The target was a pentapeptide repeat-containing protein from Bacillales.

Target sequence: MEIINQEELIERLKLHRVWIKSIGDQGKKLGVDEIDFRGSDLTGYPLNQAFLTECKFDGMNLCNMGMSSSLLCSSTFKNTNIVNADFYKADVSYADFTNANAQNVRYAKQIVLKQFF

Starting binder sequence: SDENLTEEEKIEQARVAVDLLKKVLEEMPDIDDAVAKFIYKMLRRLKGVELNKEAKEILKKVKEKIEKSMPEDDEEKKKALKLIDELLSQ

Backbone model:
Amino acid sequence: MEIINQEELIERLKLHRVWIKSIGDQGKKLGVDEIDFRGSDLTGYPLNQAFLTECKFDGMNLCNMGMSSSLLCSSTFKNTNIVNADFYKADVSYADFTNANAQNVRYAKQIVLKQFF
Amino acid sequence: SDENLTEEEKIEQARVAVDLLKKVLEEMPDIDDAVAKFIYKMLRRLKGVELNKEAKEILKKVKEKIEKSMPEDDEEKKKALKLIDELLSQ
Repeated sequence: MEIINQEELIERLKLHRVWIKSIGDQGKKLGVDEIDFRGSDLTGYPLNQAFLTECKFDGMNLCNMGMSSSLLCSSTFKNTNIVNADFYKADVSYADFTNANAQNVRYAKQIVLKQFF
Repeated sequence: SDENLTEEEKIEQARVAVDLLKKVLEEMPDIDDAVAKFIYKMLRRLKGVELNKEAKEILKKVKEKIEKSMPEDDEEKKKALKLIDELLSQ
């Protein structure tokens, strides 16, 4: 699992935010694989429509996060606060939500959440 | 991390890898470097595993999409295409 440079991550998140707001006209869509997001502050940086495979979000506070239409396959959200997060039409195949706080999370389809005790 | 997988674990990882490659085909309009890196990682999980007809067809479609989406000199493209050819020839 690679820990990305924080300055590089923030720049890419800013480009993605512009990409969302401009409906693809400006900025650059975020696409990463096997990135460790722990320790990052994603406040104000939506992840809608991002490619985020095998990424680690464990233990993070992602309250109110926009995740709609993102590809989150095999990413992990163990012990993550995702209260009020938007996963509408997100692909969470093989993702791990063990012990995630998922109150008021929006889904398009039934999502199978995996928990460990 | 324990890298010694049983034969059953290798087969299950290969099944998941094929399914994820299919999802990329269905859900990603274009292949960029990040998607190509993910594809390459999934392809590596298919090494040494018998591929059925459906899996081979998925690999052919992935190859076509990479060829159309990425520049000829892209290193991630070259790596993925080479591995696909190797897998289809085993």

All structures and outcomes below were computed, and none has been confirmed by experiment.

The L20M+K23N mutant looked, in prediction, like a far worse binder than the parent sequence. Both replacements were in the binder's first helix, where L20 had rested against target C73 and Y94, and K23 had formed a salt bridge with target D91 and a hydrogen bond with S93. The mutant could not be placed reliably on the target. Asparagine lacks lysine's charge and reach, and methionine is more flexible than leucine, so either could have been responsible.

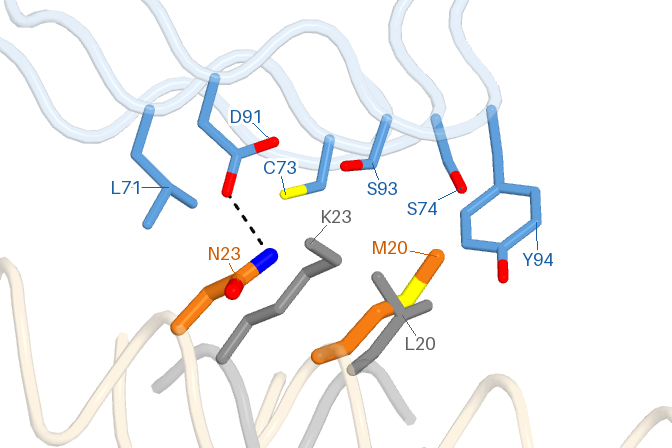
L20M+K23N near target C73, D91, S93 and Y94, with old side chains gray, new ones orange and target residues blue. Dashes in these pictures mark polar contacts in a single prediction; a bond that most other predictions lack is treated as absent in the text.

F38W seemed to leave predicted affinity about intact. In the binder's second helix, F38 lay across target D33, F51, T53 and E54. Tryptophan kept most of that packing and added a hydrogen bond to T53, but no longer touched E54. The site evidently had room for a larger aromatic ring, with gain and loss perhaps cancelling. F38 was kept.

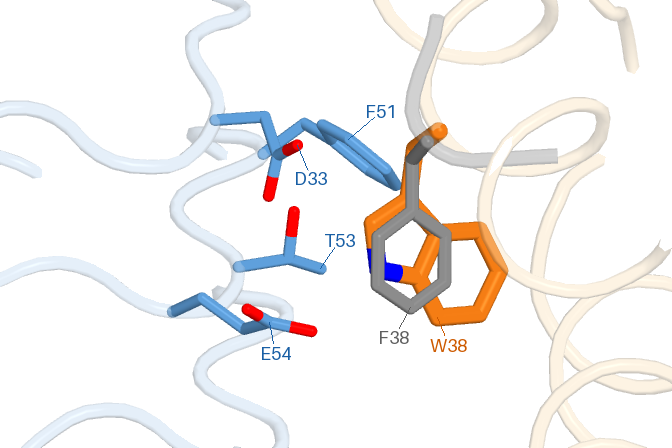
F38W beside target D33, F51, T53 and E54.

The V35P mutant was predicted to bind more strongly than the parent sequence. Valine and proline both sat against target F51, early in the second helix. With proline, the neighboring binder residue A34 also reached F51, while binder K23 lost its salt bridge to target D91. Proline is often well tolerated in the first turn of a helix, and its rigid ring may have settled this turn against the aromatic side chain. V35P was carried forward.

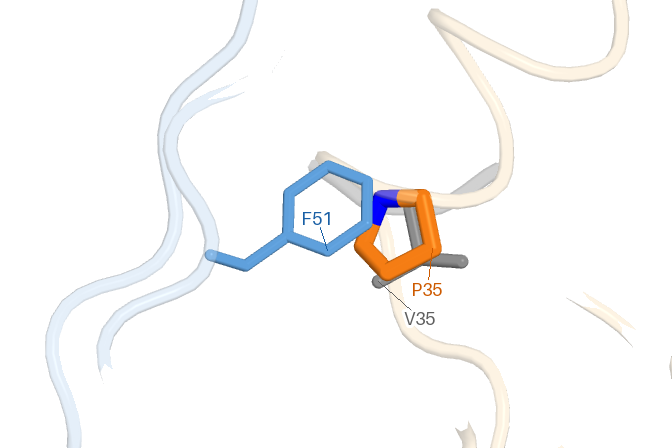
V35P beside target F51.

The P35V+D74S mutant looked like a worse binder than the parent sequence in the prediction. Restored to the second helix, valine still touched target F51, and the salt bridge from binder K23 to target D91 returned. Binder position 74, in a loop, made no lasting contact as either residue. The decline agreed with the earlier preference for proline, although an effect of D74S could not be excluded. Both replacements were dropped.

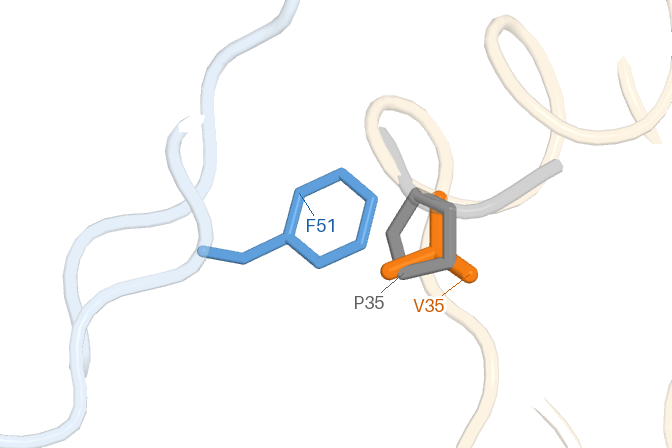
P35V beside target F51.

K23R seemed to diminish predicted affinity sharply. In the parent sequence, this first-helix lysine leaned on target S93 and hydrogen-bonded to it; with arginine, no dependable binding arrangement emerged. Since the positive charge was preserved, the site probably cared about shape, and the broad, flat guanidinium group may not have fitted where lysine's small amino group did. Lysine stayed.

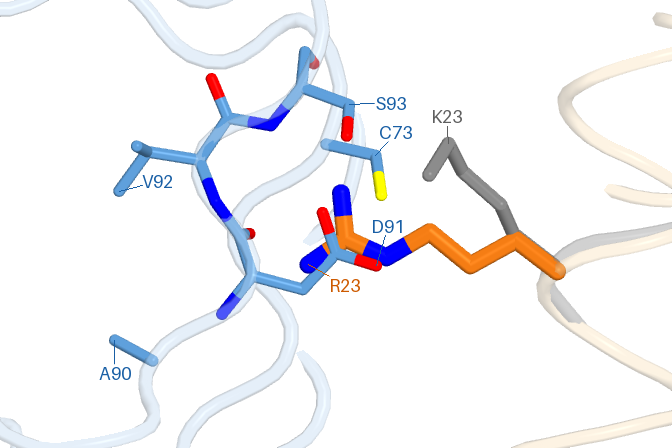
K23R near target D91 and S93, with the mutant overlaid on the parent's pose.

The K41M mutant was computed to bind far less strongly than the parent sequence. From the second helix, K41 had formed salt bridges with target D33, E34 and E54. Methionine is similarly long and unbranched but has no charge to offer this acidic cluster, which likely explained why the mutant's position on the target became uncertain. The replacement was discarded.

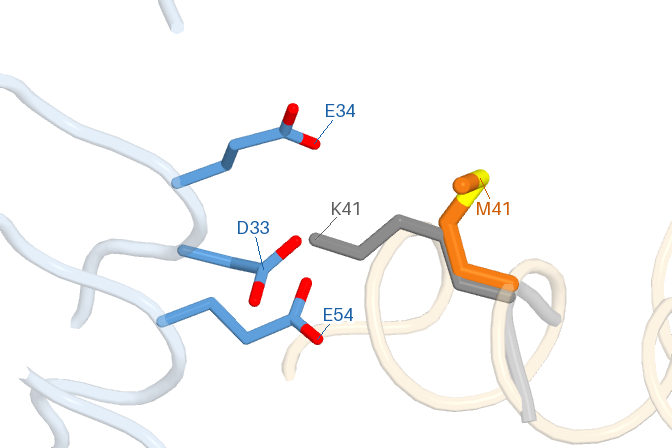
K41M near target D33, E34 and E54, superimposed on the parent's pose.

The A34M mutant was modelled as a worse binder than the parent sequence. A34, in the second helix, had nestled against target G31, V32 and F51. Methionine exchanged F51 for D33, and the whole binder shifted. Binder K23 regained its salt bridge with target D91 and binder V24 met target F51, but binder D19, E27 and M28 lost their packing against target Y94, D91 and L71, respectively. The longer side chain appeared to need more room than the site offered, so A34 was retained.

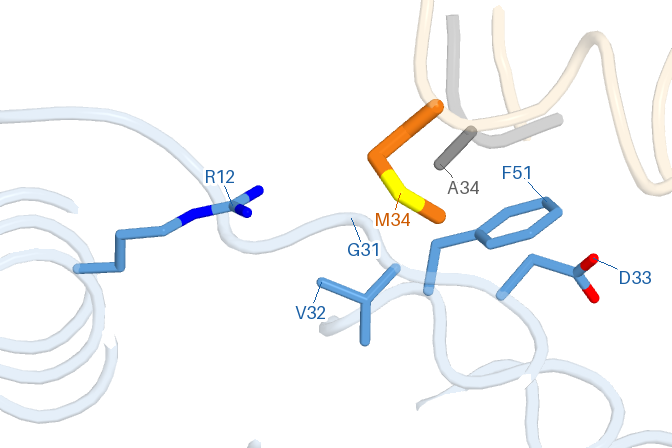
A34M beside target G31, V32, D33 and F51.

K23E appeared to lower the computed affinity. The first helix lost the hydrogen bond and packing that lysine made with target S93, and the glutamate sat close to target D91, where like charges would repel. Even so, reversing the charge cost less than arginine had, suggesting again that charge alone did not govern this position. The parent sequence was unchanged.

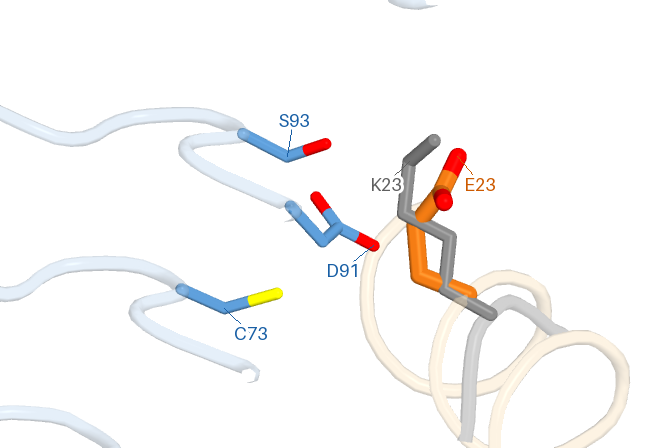
K23E beside target C73, D91 and S93.

The D19L+A34V mutant was expected to bind much more weakly than the parent sequence. D19, in the first helix, had touched target Y94 and hydrogen-bonded to it, a bond that a leucine side chain cannot make. In the second helix, valine brought a branched side chain to the spot where alanine met target G31, V32 and F51. No trustworthy complex was obtained, and the lost bond and added bulk could not be separated as causes. Neither replacement was kept.

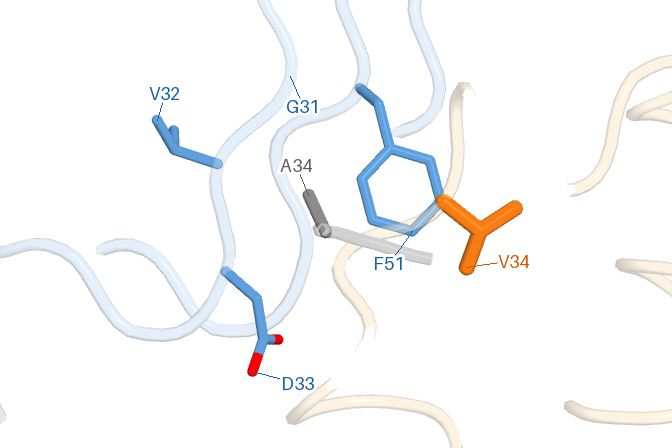
A34V near target G31, V32, D33 and F51, overlaid on the parent's pose.

The K37R+L83E mutant looked, in the model, like a better binder than the parent sequence. K37, in the second helix, had only grazed target D33, whereas arginine formed a salt bridge with target E2. Position 83, in the binder's fourth helix, had no persistent target contact before or after. Arginine's longer reach toward an acidic residue was the more visible explanation, but L83E could have acted through the binder's own structure, and neither was tried alone. Both were carried forward.

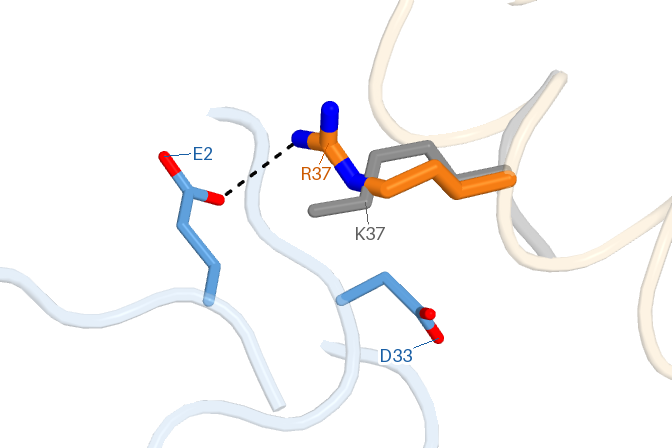
K37R beside target E2 and D33.

M28E seemed to enhance predicted affinity. In the loop following the first helix, methionine had lain against target F51 and L71. Glutamate gave up L71 but stayed on F51 and formed a salt bridge with target K29, while binder V24 also came into contact with F51. Glutamate probably suited this spot because its methylene groups could rest on the ring while its carboxylate met the lysine. M28E joined the parent sequence.

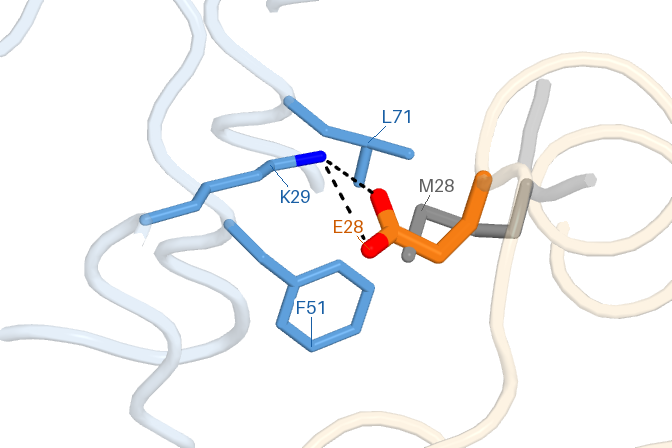
M28E beside target K29, F51 and L71.

The D19S+R45N mutant was predicted to bind far less strongly than the parent sequence. D19 had supplied the first helix's hydrogen bond to target Y94, and R45, in the second helix, a salt bridge to target E54. Both new side chains were shorter and neutral, and the mutant found no well-defined place on the target. Either interaction might have been needed, so the loss could not be assigned to one position. Both original residues stayed.

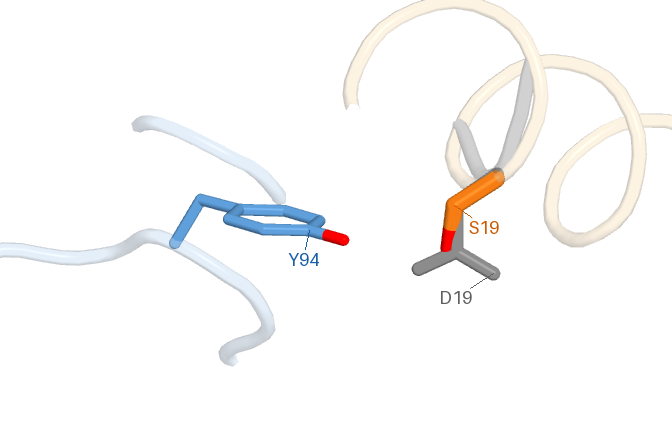
D19S near target Y94, superimposed on the parent's pose.

The K23R+D74N mutant came out of the prediction as a far worse binder than the parent sequence. By this stage, K23 in the first helix again had its salt bridge with target D91 as well as its contacts with S93, while the binder's loop residue D74 still had no stable partner on the target. The mutant's docking was unreliable. K23R alone had behaved this way earlier, making it the likely cause, and the pair was dropped.

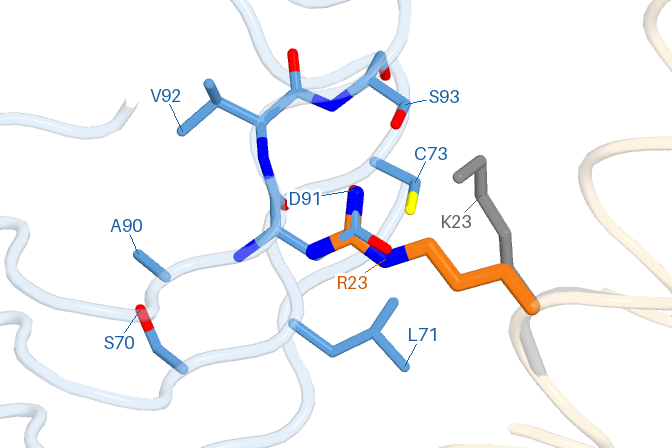
K23R near target L71, C73, D91 and S93, overlaid on the parent's pose.

K23R+V62I seemed to cut the modelled affinity severely. V62, in the binder's third helix, had no regular contact with the target, and isoleucine added only a methylene group. Arginine again replaced the lysine that engaged target D91 and S93, and again the complex was left unresolved. The simplest reading was that V62I did not make up for a poorly fitting arginine. Neither was adopted.

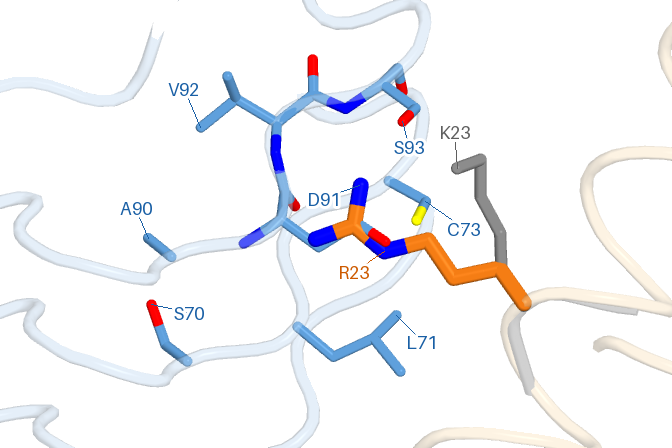
K23R beside target A90, D91, V92 and S93, with the mutant laid over the parent's pose.

The A34L mutant was computed to bind much less strongly than the parent sequence. From the second helix, leucine touched the same target residues as alanine, G31, V32 and F51, and the only contact lost was between binder V24 and target F51. That hardly explained so large a drop. Taken with A34M, however, it suggested that extra bulk here interfered with close seating of the binder. Alanine remained.

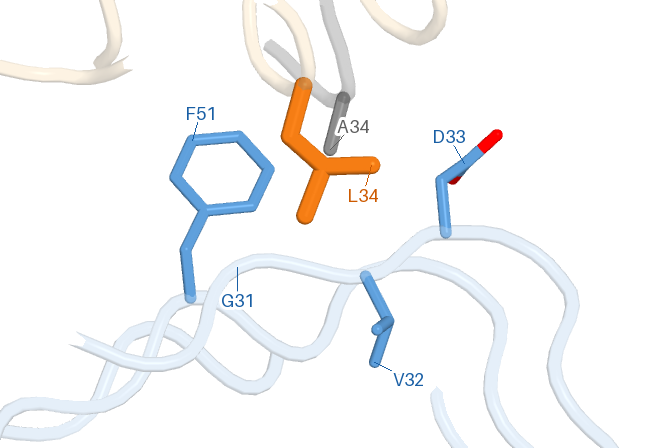
A34L beside target G31, V32, D33 and F51.

The L20A mutant looked like a far poorer binder than the parent sequence, as modelled. Leucine had extended from the first helix to target C73 and Y94; with alanine, no convincing bound arrangement was found. A lone methyl group probably left this hydrophobic patch uncovered. The result showed that a change at position 20 could be damaging by itself, though it did not establish what L20M had done earlier. L20 was kept.

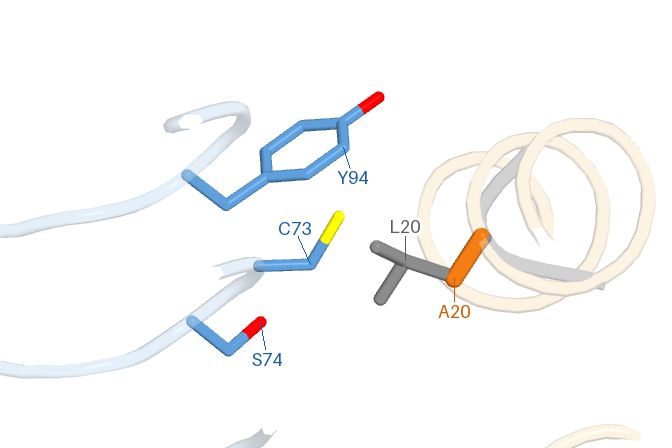
L20A near target C73, S74 and Y94, superimposed on the parent's pose.

K41R appeared to diminish predicted affinity. Arginine at this second-helix position preserved the salt bridges with target D33, E34 and E54 and added packing against E34, so the contacts did not account for the decline. It cost less than methionine had, consistent with positive charge being the main requirement and lysine perhaps having the better geometry. K41 stayed.

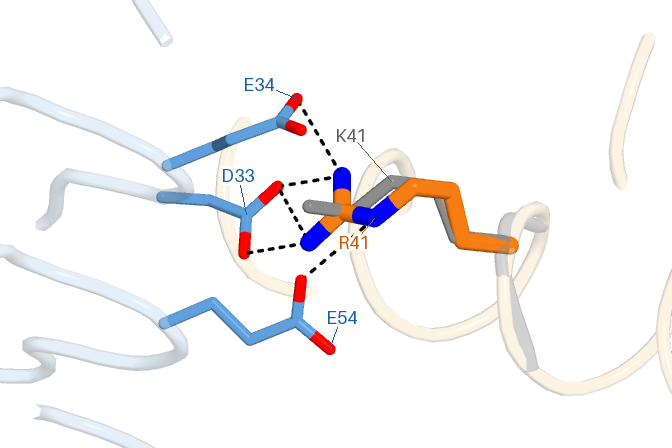
K41R beside target D33, E34 and E54.

The K23F mutant was expected to bind far more weakly than the parent sequence. Phenylalanine could supply neither the salt bridge with target D91 nor the hydrogen bond with S93 that lysine made from the first helix, and the mutant could not be positioned with any certainty. A rigid, nonpolar ring presumably suited this polar site poorly. The replacement was discarded.

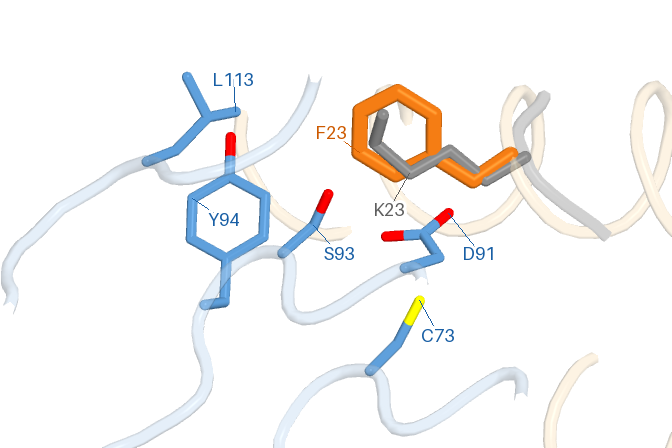
K23F beside target C73, D91, S93 and Y94.

The best design overall carried M28E+V35P+K37R+L83E. It was predicted to bind far better than the starting design, and its interface was modelled with confidence.

Final binder sequence: SDENLTEEEKIEQARVAVDLLKKVLEEEPDIDDAPARFIYKMLRRLKGVELNKEAKEILKKVKEKIEKSMPEDDEEKKKALKEIDELLSQ

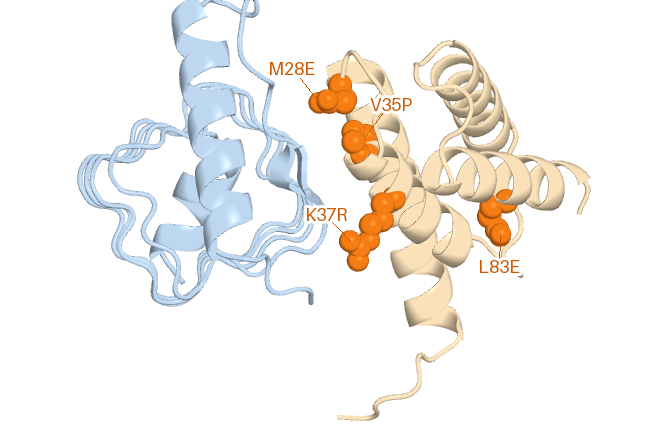
The final complex, with the target pale blue, the binder pale orange and side chains that differ from the start as orange spheres.

Overall, the predictions favored a binder whose first helix covered target C73 and Y94 with leucine at position 20 and met target D91 and S93 with lysine at 23. Binder V16 and D19 also lay against target Y94, although V16 was never varied and D19 was replaced only alongside other residues. Around target F51, the preferred binder residues were a small alanine at 34, proline at 35 and glutamate at 28, which also paired with target K29; position 38 accepted phenylalanine or tryptophan. Target E2, D33, E34 and E54 were matched by positive side chains from the second helix, with K41 the best supported and R37 and R45 never assessed in isolation.

The predictions argued against enlarging binder position 34, trimming 20 to alanine, removing the charge at 41 and every replacement tried at 23. Even the conservative exchange of lysine for arginine lowered predicted binding at both 23 and 41, so this target appeared to want a particular side-chain shape as well as a complementary charge.